Q: A lone tryptophan sits in a loop at the binding site of Ferredoxin-3, from Desulfitobacteriaceae. What does a minibinder need there?

Target: MIDCRTFGGFSWTPLYVETIDKDKCFGCGRCVKLCVQKCLGLESFEDDEGTERHVAVIVSKDQCIGCQSCGSVCVRKAHTFKAKSA

Starting binder: SEDELIKKLLEAFPKLKDDDDYKIEINIGGKKFTIEAVKEGDVSQIKMRDKKSDKLVAALIFRDGEAFIMIFHN

In silico complex, binder last:
Amino acid sequence: MIDCRTFGGFSWTPLYVETIDKDKCFGCGRCVKLCVQKCLGLESFEDDEGTERHVAVIVSKDQCIGCQSCGSVCVRKAHTFKAKSA
Amino acid sequence: SEDELIKKLLEAFPKLKDDDDYKIEINIGGKKFTIEAVKEGDVSQIKMRDKKSDKLVAALIFRDGEAFIMIFHN
Repeated sequence: MIDCRTFGGFSWTPLYVETIDKDKCFGCGRCVKLCVQKCLGLESFEDDEGTERHVAVIVSKDQCIGCQSCGSVCVRKAHTFKAKSA
Repeated sequence: SEDELIKKLLEAFPKLKDDDDYKIEINIGGKKFTIEAVKEGDVSQIKMRDKKSDKLVAALIFRDGEAFIMIFHN
């Protein structure tokens, strides 16, 4: 059970990471560093020009606490979030 | 109590926000907890874990110009 409050005492709803849009992500790694639950990681691939690139991937949804910090830090707005079922 | 956890997080916050990575150990009622801070851009998190179980018990998140509090009832 998670009790979620704002500093003013109002309730808020945790939203859990659902997807990362790989077309928006340029692999900066900020969301990976910020996620202390280690729900995210970086994956390497080679683009059509032979250049190594990185993209954030979801490696463990089970550890997500729903804080949404990864979305807030992402300047590309690559993350989607979903509420858990009861 | 939830109030005590929140109070300890708030007391730690000024010490933690000046560092990118900061970790301290505290004792509450004979139980040991770790408090960790992470900052990236305008987003900051302060998280408290039970040291023995490594389970998260509380978090304070600053994002989008607002402060959010999470209490985990294990």

A: Its fifth strand is modelled running along the target's first strand and past that tryptophan, W12. All structures and effects here are computed, not measured.

Q: Binder E40, in strand 2, forms a salt bridge with target K33 and touches R30, L34 and V73. How does binding shift with E40L?

A: No shift is predicted, so the starting design remains the incumbent. Leucine lies against target R30, K33 and L34, perhaps making up for the lost charge pair.

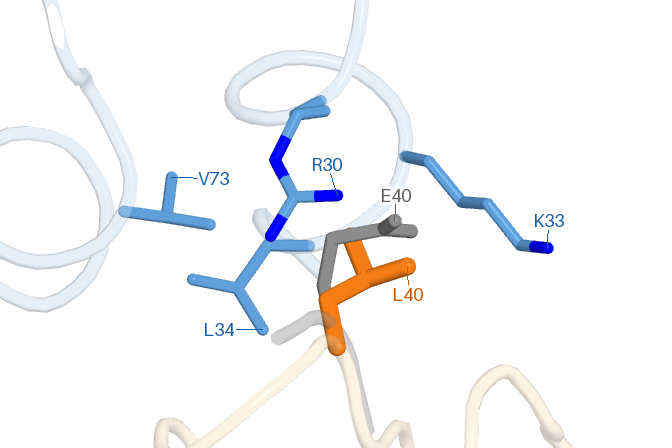
E40L near target R30, K33, L34 and V73, with the old side chain gray, the new one orange and target residues blue. Each close-up shows one of several predicted models, with close polar atoms joined by dashes; the text goes by what most predictions agree on, which may be fewer bonds.

Q: Binder loop residue G29 has no steady target contact. How does G29D affect recognition?

A: Predicted recognition is essentially the same. Aspartate finds no partner either.

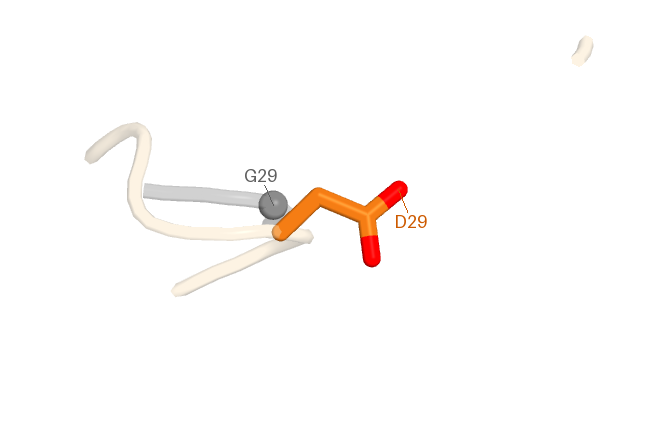
G29D, with no target residue close enough to draw.

Q: Binder loop residue D19 also lacks steady contact. Should I expect D19G to bind better or worse?

A: Neither, by prediction. Glycine's backbone hydrogen-bonds to target K33, while binder E40 loses touch with target R30.

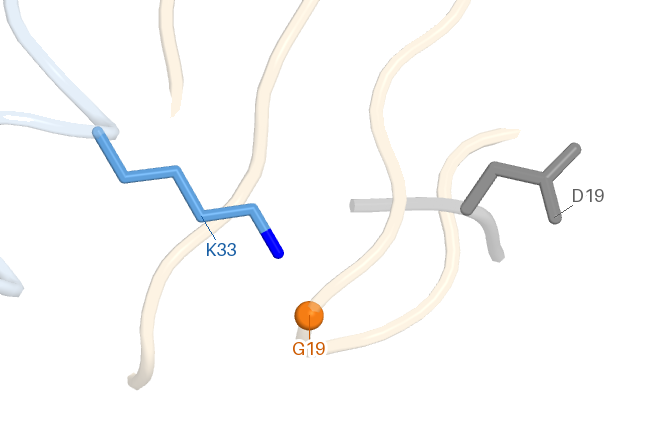
D19G near target K33, with the old binder laid onto the new pose.

Q: Binder R49, in strand 3, hydrogen-bonds to target Q37. Does R49K improve affinity?

A: No, predicted affinity is about equal. Lysine makes no steady contact, suggesting that bond contributes little.

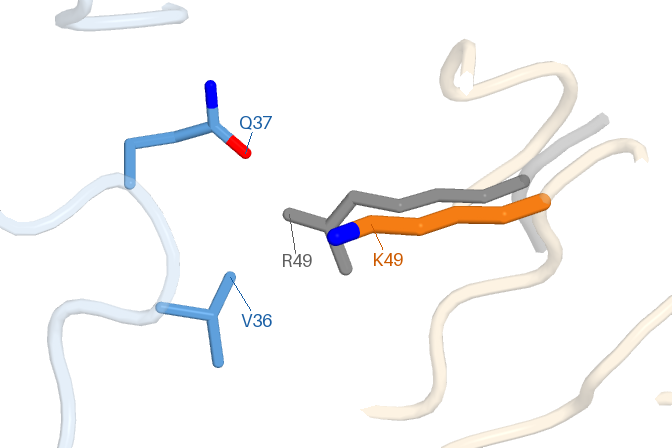
R49K near target V36 and Q37.

Q: Binder K47, in strand 3, touches target V36, and F72, in strand 5, touches target I2 and I65. Does K47V/F72W bind better?

A: Yes, it is predicted to, and it becomes the incumbent. Both positions keep their partners, and binder Q45 moves its hydrogen bond from target S69 to the V36 backbone. Valine and a larger ring plausibly suit these nonpolar patches, though neither can be credited alone.

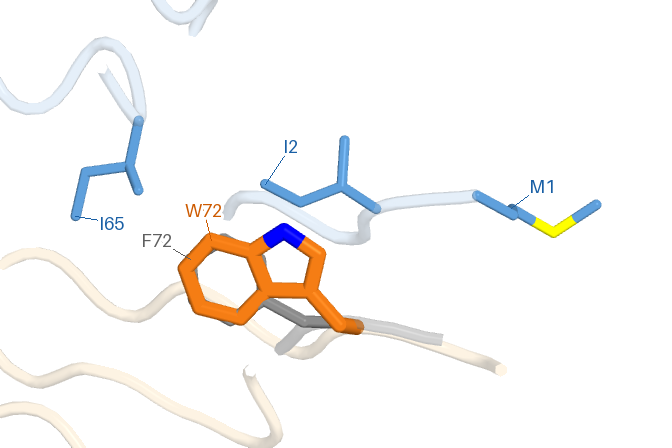
F72W near target M1, I2 and I65.

Q: Binder loop residue D64 hydrogen-bonds to target S72, and F68, in strand 5, rests on target T6 and W12. Is D64E/F68Y an improvement?

A: No, they are computed as roughly equal. Both conservative substitutions preserve those contacts, with glutamate also leaning on target S72.

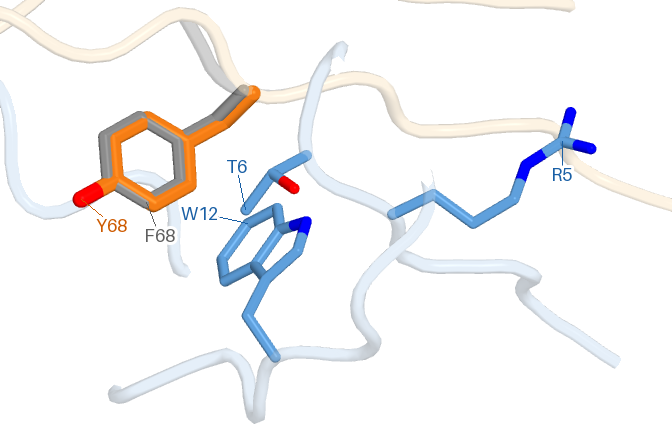
F68Y near target R5, T6 and W12.

Q: In the incumbent, binder D19's backbone hydrogen-bonds to target K33, while its loop neighbour D20 has no steady contact. How does binding shift with D19E/D20P?

A: Predicted binding holds level. Neither new residue steadily touches the target, and hydrogen bonds nearby rearrange without apparent benefit.

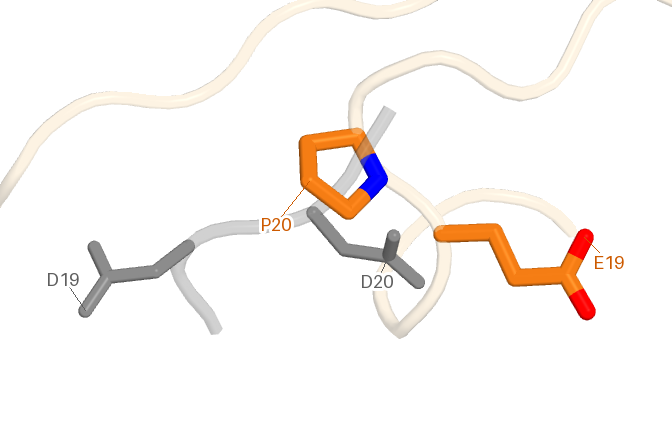
D19E/D20P, with the old binder laid onto the new pose and no target residue close enough to draw.

Q: In strand 5, binder I69 makes backbone bonds to target R5 and W12 and touches F7. Binder H73 pairs with and touches target M1. What does I69V/H73F do to recognition?

A: Modelled recognition looks unchanged. Valine loses target F7 and phenylalanine adds target D3, but the backbone bonds persist, which may matter more.

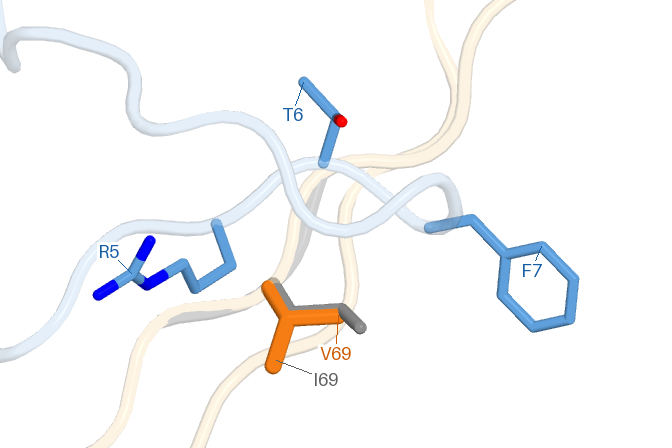
I69V near target R5, T6 and F7.

Q: In strand 2, binder V38 touches target L34 and V36. Binder E40 now forms salt bridges with target R30 and K33 and touches L34. Is V38A/E40D a better or worse one to order?

A: Better, with binding predicted to improve, so it becomes the incumbent. Alanine keeps only target L34, while aspartate keeps the R30 bridge and touches V73. Shorter side chains may let the strand settle against the target's helices, but their individual effects are unresolved.

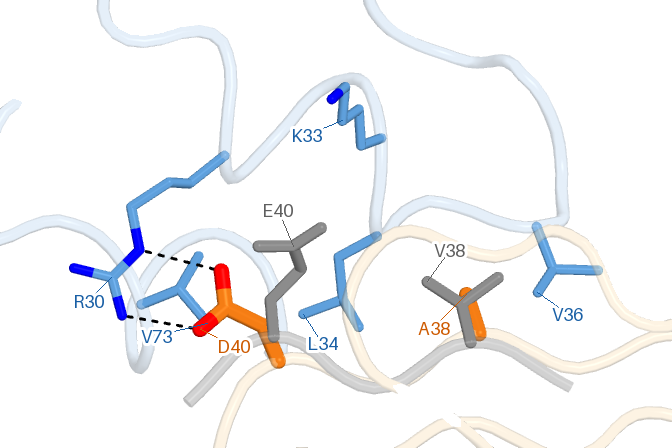
V38A/E40D near target R30, K33, L34, V36 and V73.

Q: Binder I71, in strand 5, pairs with target D3 backbone to backbone. Does I71N give better affinity?

A: No, computed affinity is about equal. Asparagine retains the pairing, which needs no particular side-chain contact.

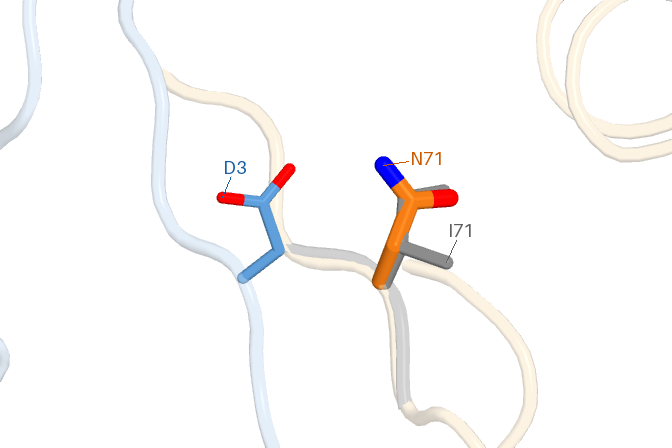
I71N near target D3.

Q: Binder F13, in helix 1, has no steady target contact. Does F13K bind better?

A: Yes, by prediction, and it becomes the incumbent. Lysine has no steady contact either. Binder Q45 gains contact with target C67, but the contacts don't really explain the result.

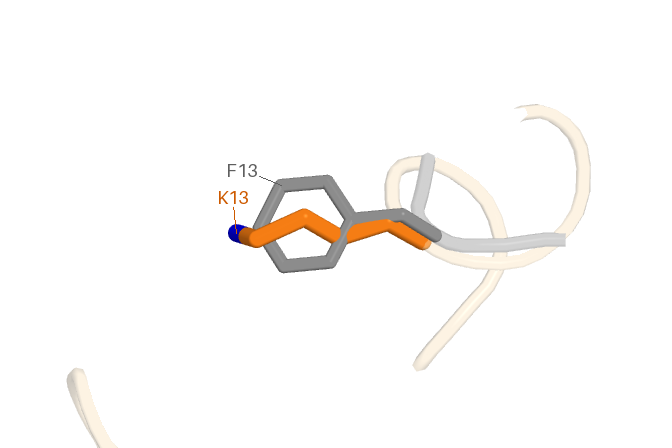
F13K, with no target residue close enough to draw.

Q: Binder E2, in helix 1, forms a salt bridge with target R5 but sits near the like-charged D3. Is E2K an improvement?

A: No, it is predicted to be roughly equal. Lysine bridges to target D3 instead, apparently trading one charge pair for another.

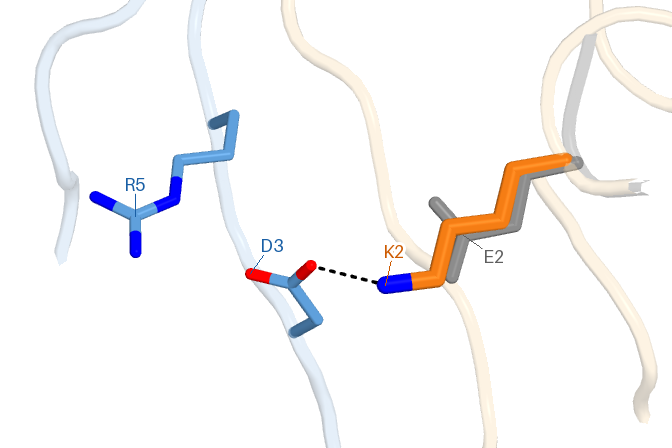
E2K near target D3 and R5.

Q: Binder R49 now only grazes target Q37 and Q63, and binder F68 still rests on target T6 and W12. How does binding shift with R49Y/F68Y?

A: It doesn't in the model. Binder Y49 just brushes target V36 and Q37, and Y68 keeps the old partners, so the interface seems little altered.

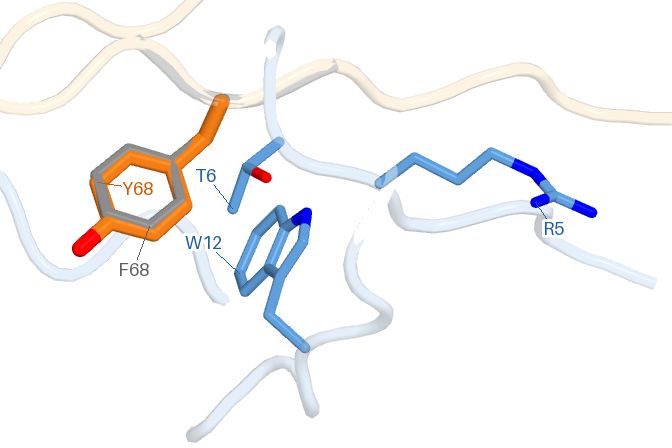
F68Y near target R5, T6 and W12.

Q: Binder Q45, in strand 3, hydrogen-bonds to the target's V36 backbone and lies against V36 and C67. How does Q45N affect recognition?

A: Predicted recognition is essentially the same. Asparagine gives up those contacts but hydrogen-bonds to target S69 and the L34 backbone, which may compensate.

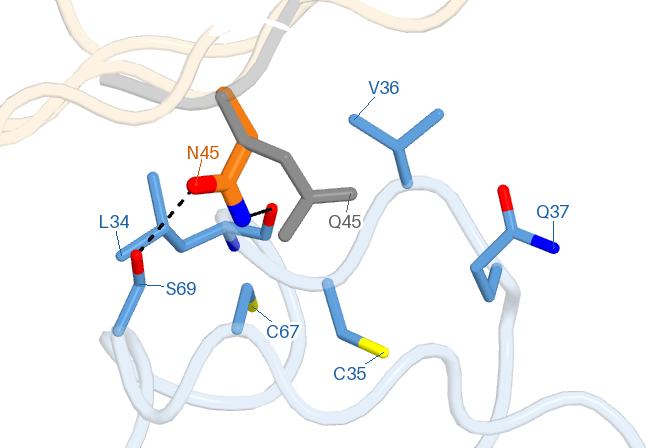
Q45N near target L34, V36, C67 and S69.

Q: Starting from that same glutamine, should I expect Q45L to bind better or worse?

A: Better, in the prediction, and it becomes the incumbent. Leucine keeps target V36 and C67 without the hydrogen bond, and binder I61 now reaches target W12. This patch probably rewards nonpolar packing more than either amide's bonds.

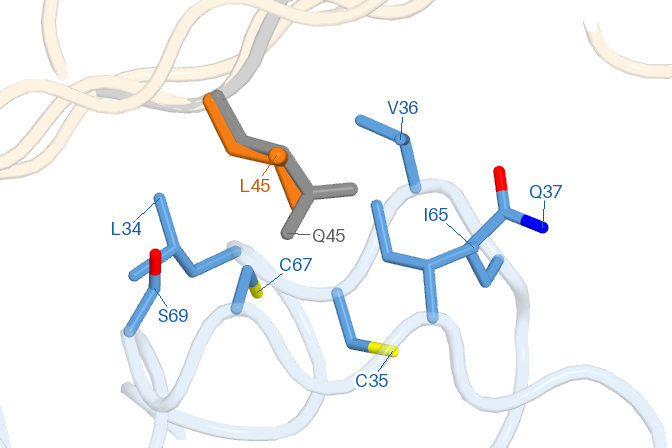
Q45L near target L34, V36, C67 and S69.

Q: Binder A37, in strand 2, grazes target V36, and I61, in strand 4, touches target W12 and C67. Does A37R/I61V give better affinity?

A: No, predicted affinity is far poorer, and the incumbent stays. Arginine still only grazes target V36, while valine keeps C67 but loses W12. Lost tryptophan packing or poorly accommodated arginine could be responsible; the pair doesn't separate them.

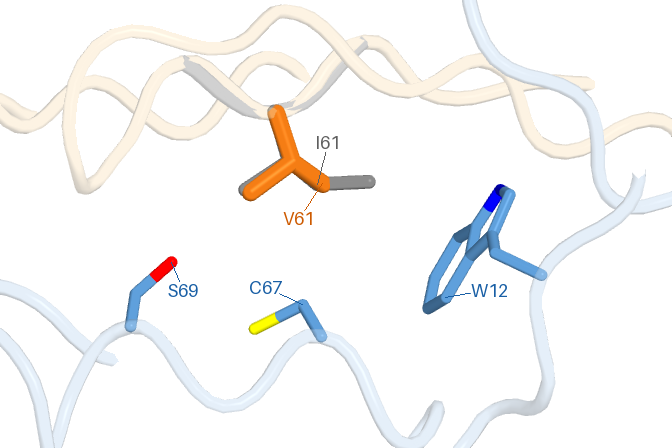
I61V near target W12, C67 and S69.

Q: Binder A67, in strand 5, touches target F7 and pairs with its backbone. Does A67G bind better?

A: No, predicted binding is about the same. Glycine keeps the pairing, and binder F62 now meets target F7, perhaps covering for the missing methyl.

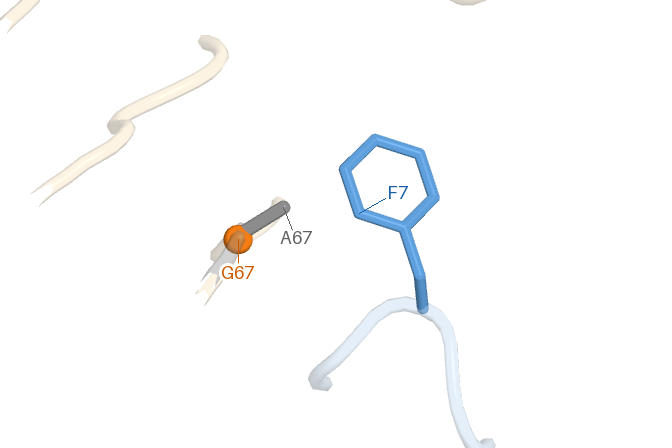
A67G near target F7.

Q: Which design is best overall?

A: The one carrying F13K/V38A/E40D/Q45L/K47V/F72W. It is predicted to bind far better than the start, with a confidently modelled interface.

Final binder: SEDELIKKLLEAKPKLKDDDDYKIEINIGGKKFTIEAAKDGDVSLIVMRDKKSDKLVAALIFRDGEAFIMIWHN

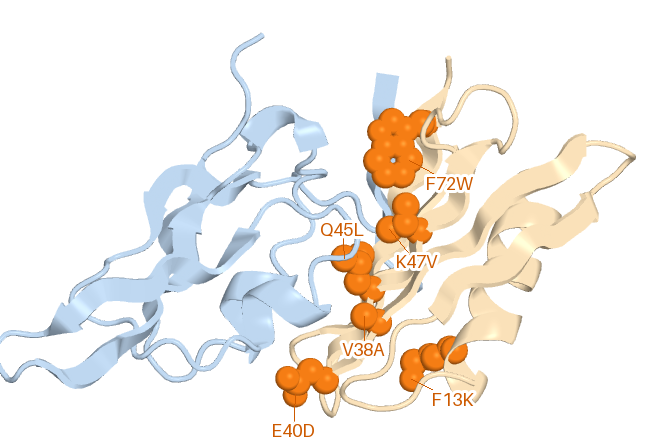
The final complex, target pale blue and binder pale orange, with side chains that differ from the start as orange spheres.

Q: What does this target want from a binder?

A: The predictions favor a strand whose backbone, at binder positions 67, 69, 71 and 73, pairs with target F7, R5, D3 and M1. The side chains tried there matter little. Between them, binder F68, M70 and W72 supply large nonpolar groups against target W12, I2 and I65, with tyrosine tolerated at 68.

On the neighbouring strands, they favor nonpolar binder L45, V47 and I61 over target V36, C67 and W12, and the compact binder pair A38 and D40 beside target L34 and R30. Binder V43, against the target's helices, and R63, bonded to the target's C67 backbone, remain untested. Binder K13 is favored for unclear reasons.

Swapping polar contacts at the edges brings no predicted gain. Avoid combining arginine at binder position 37 with valine at 61, and prefer leucine to an amide at 45.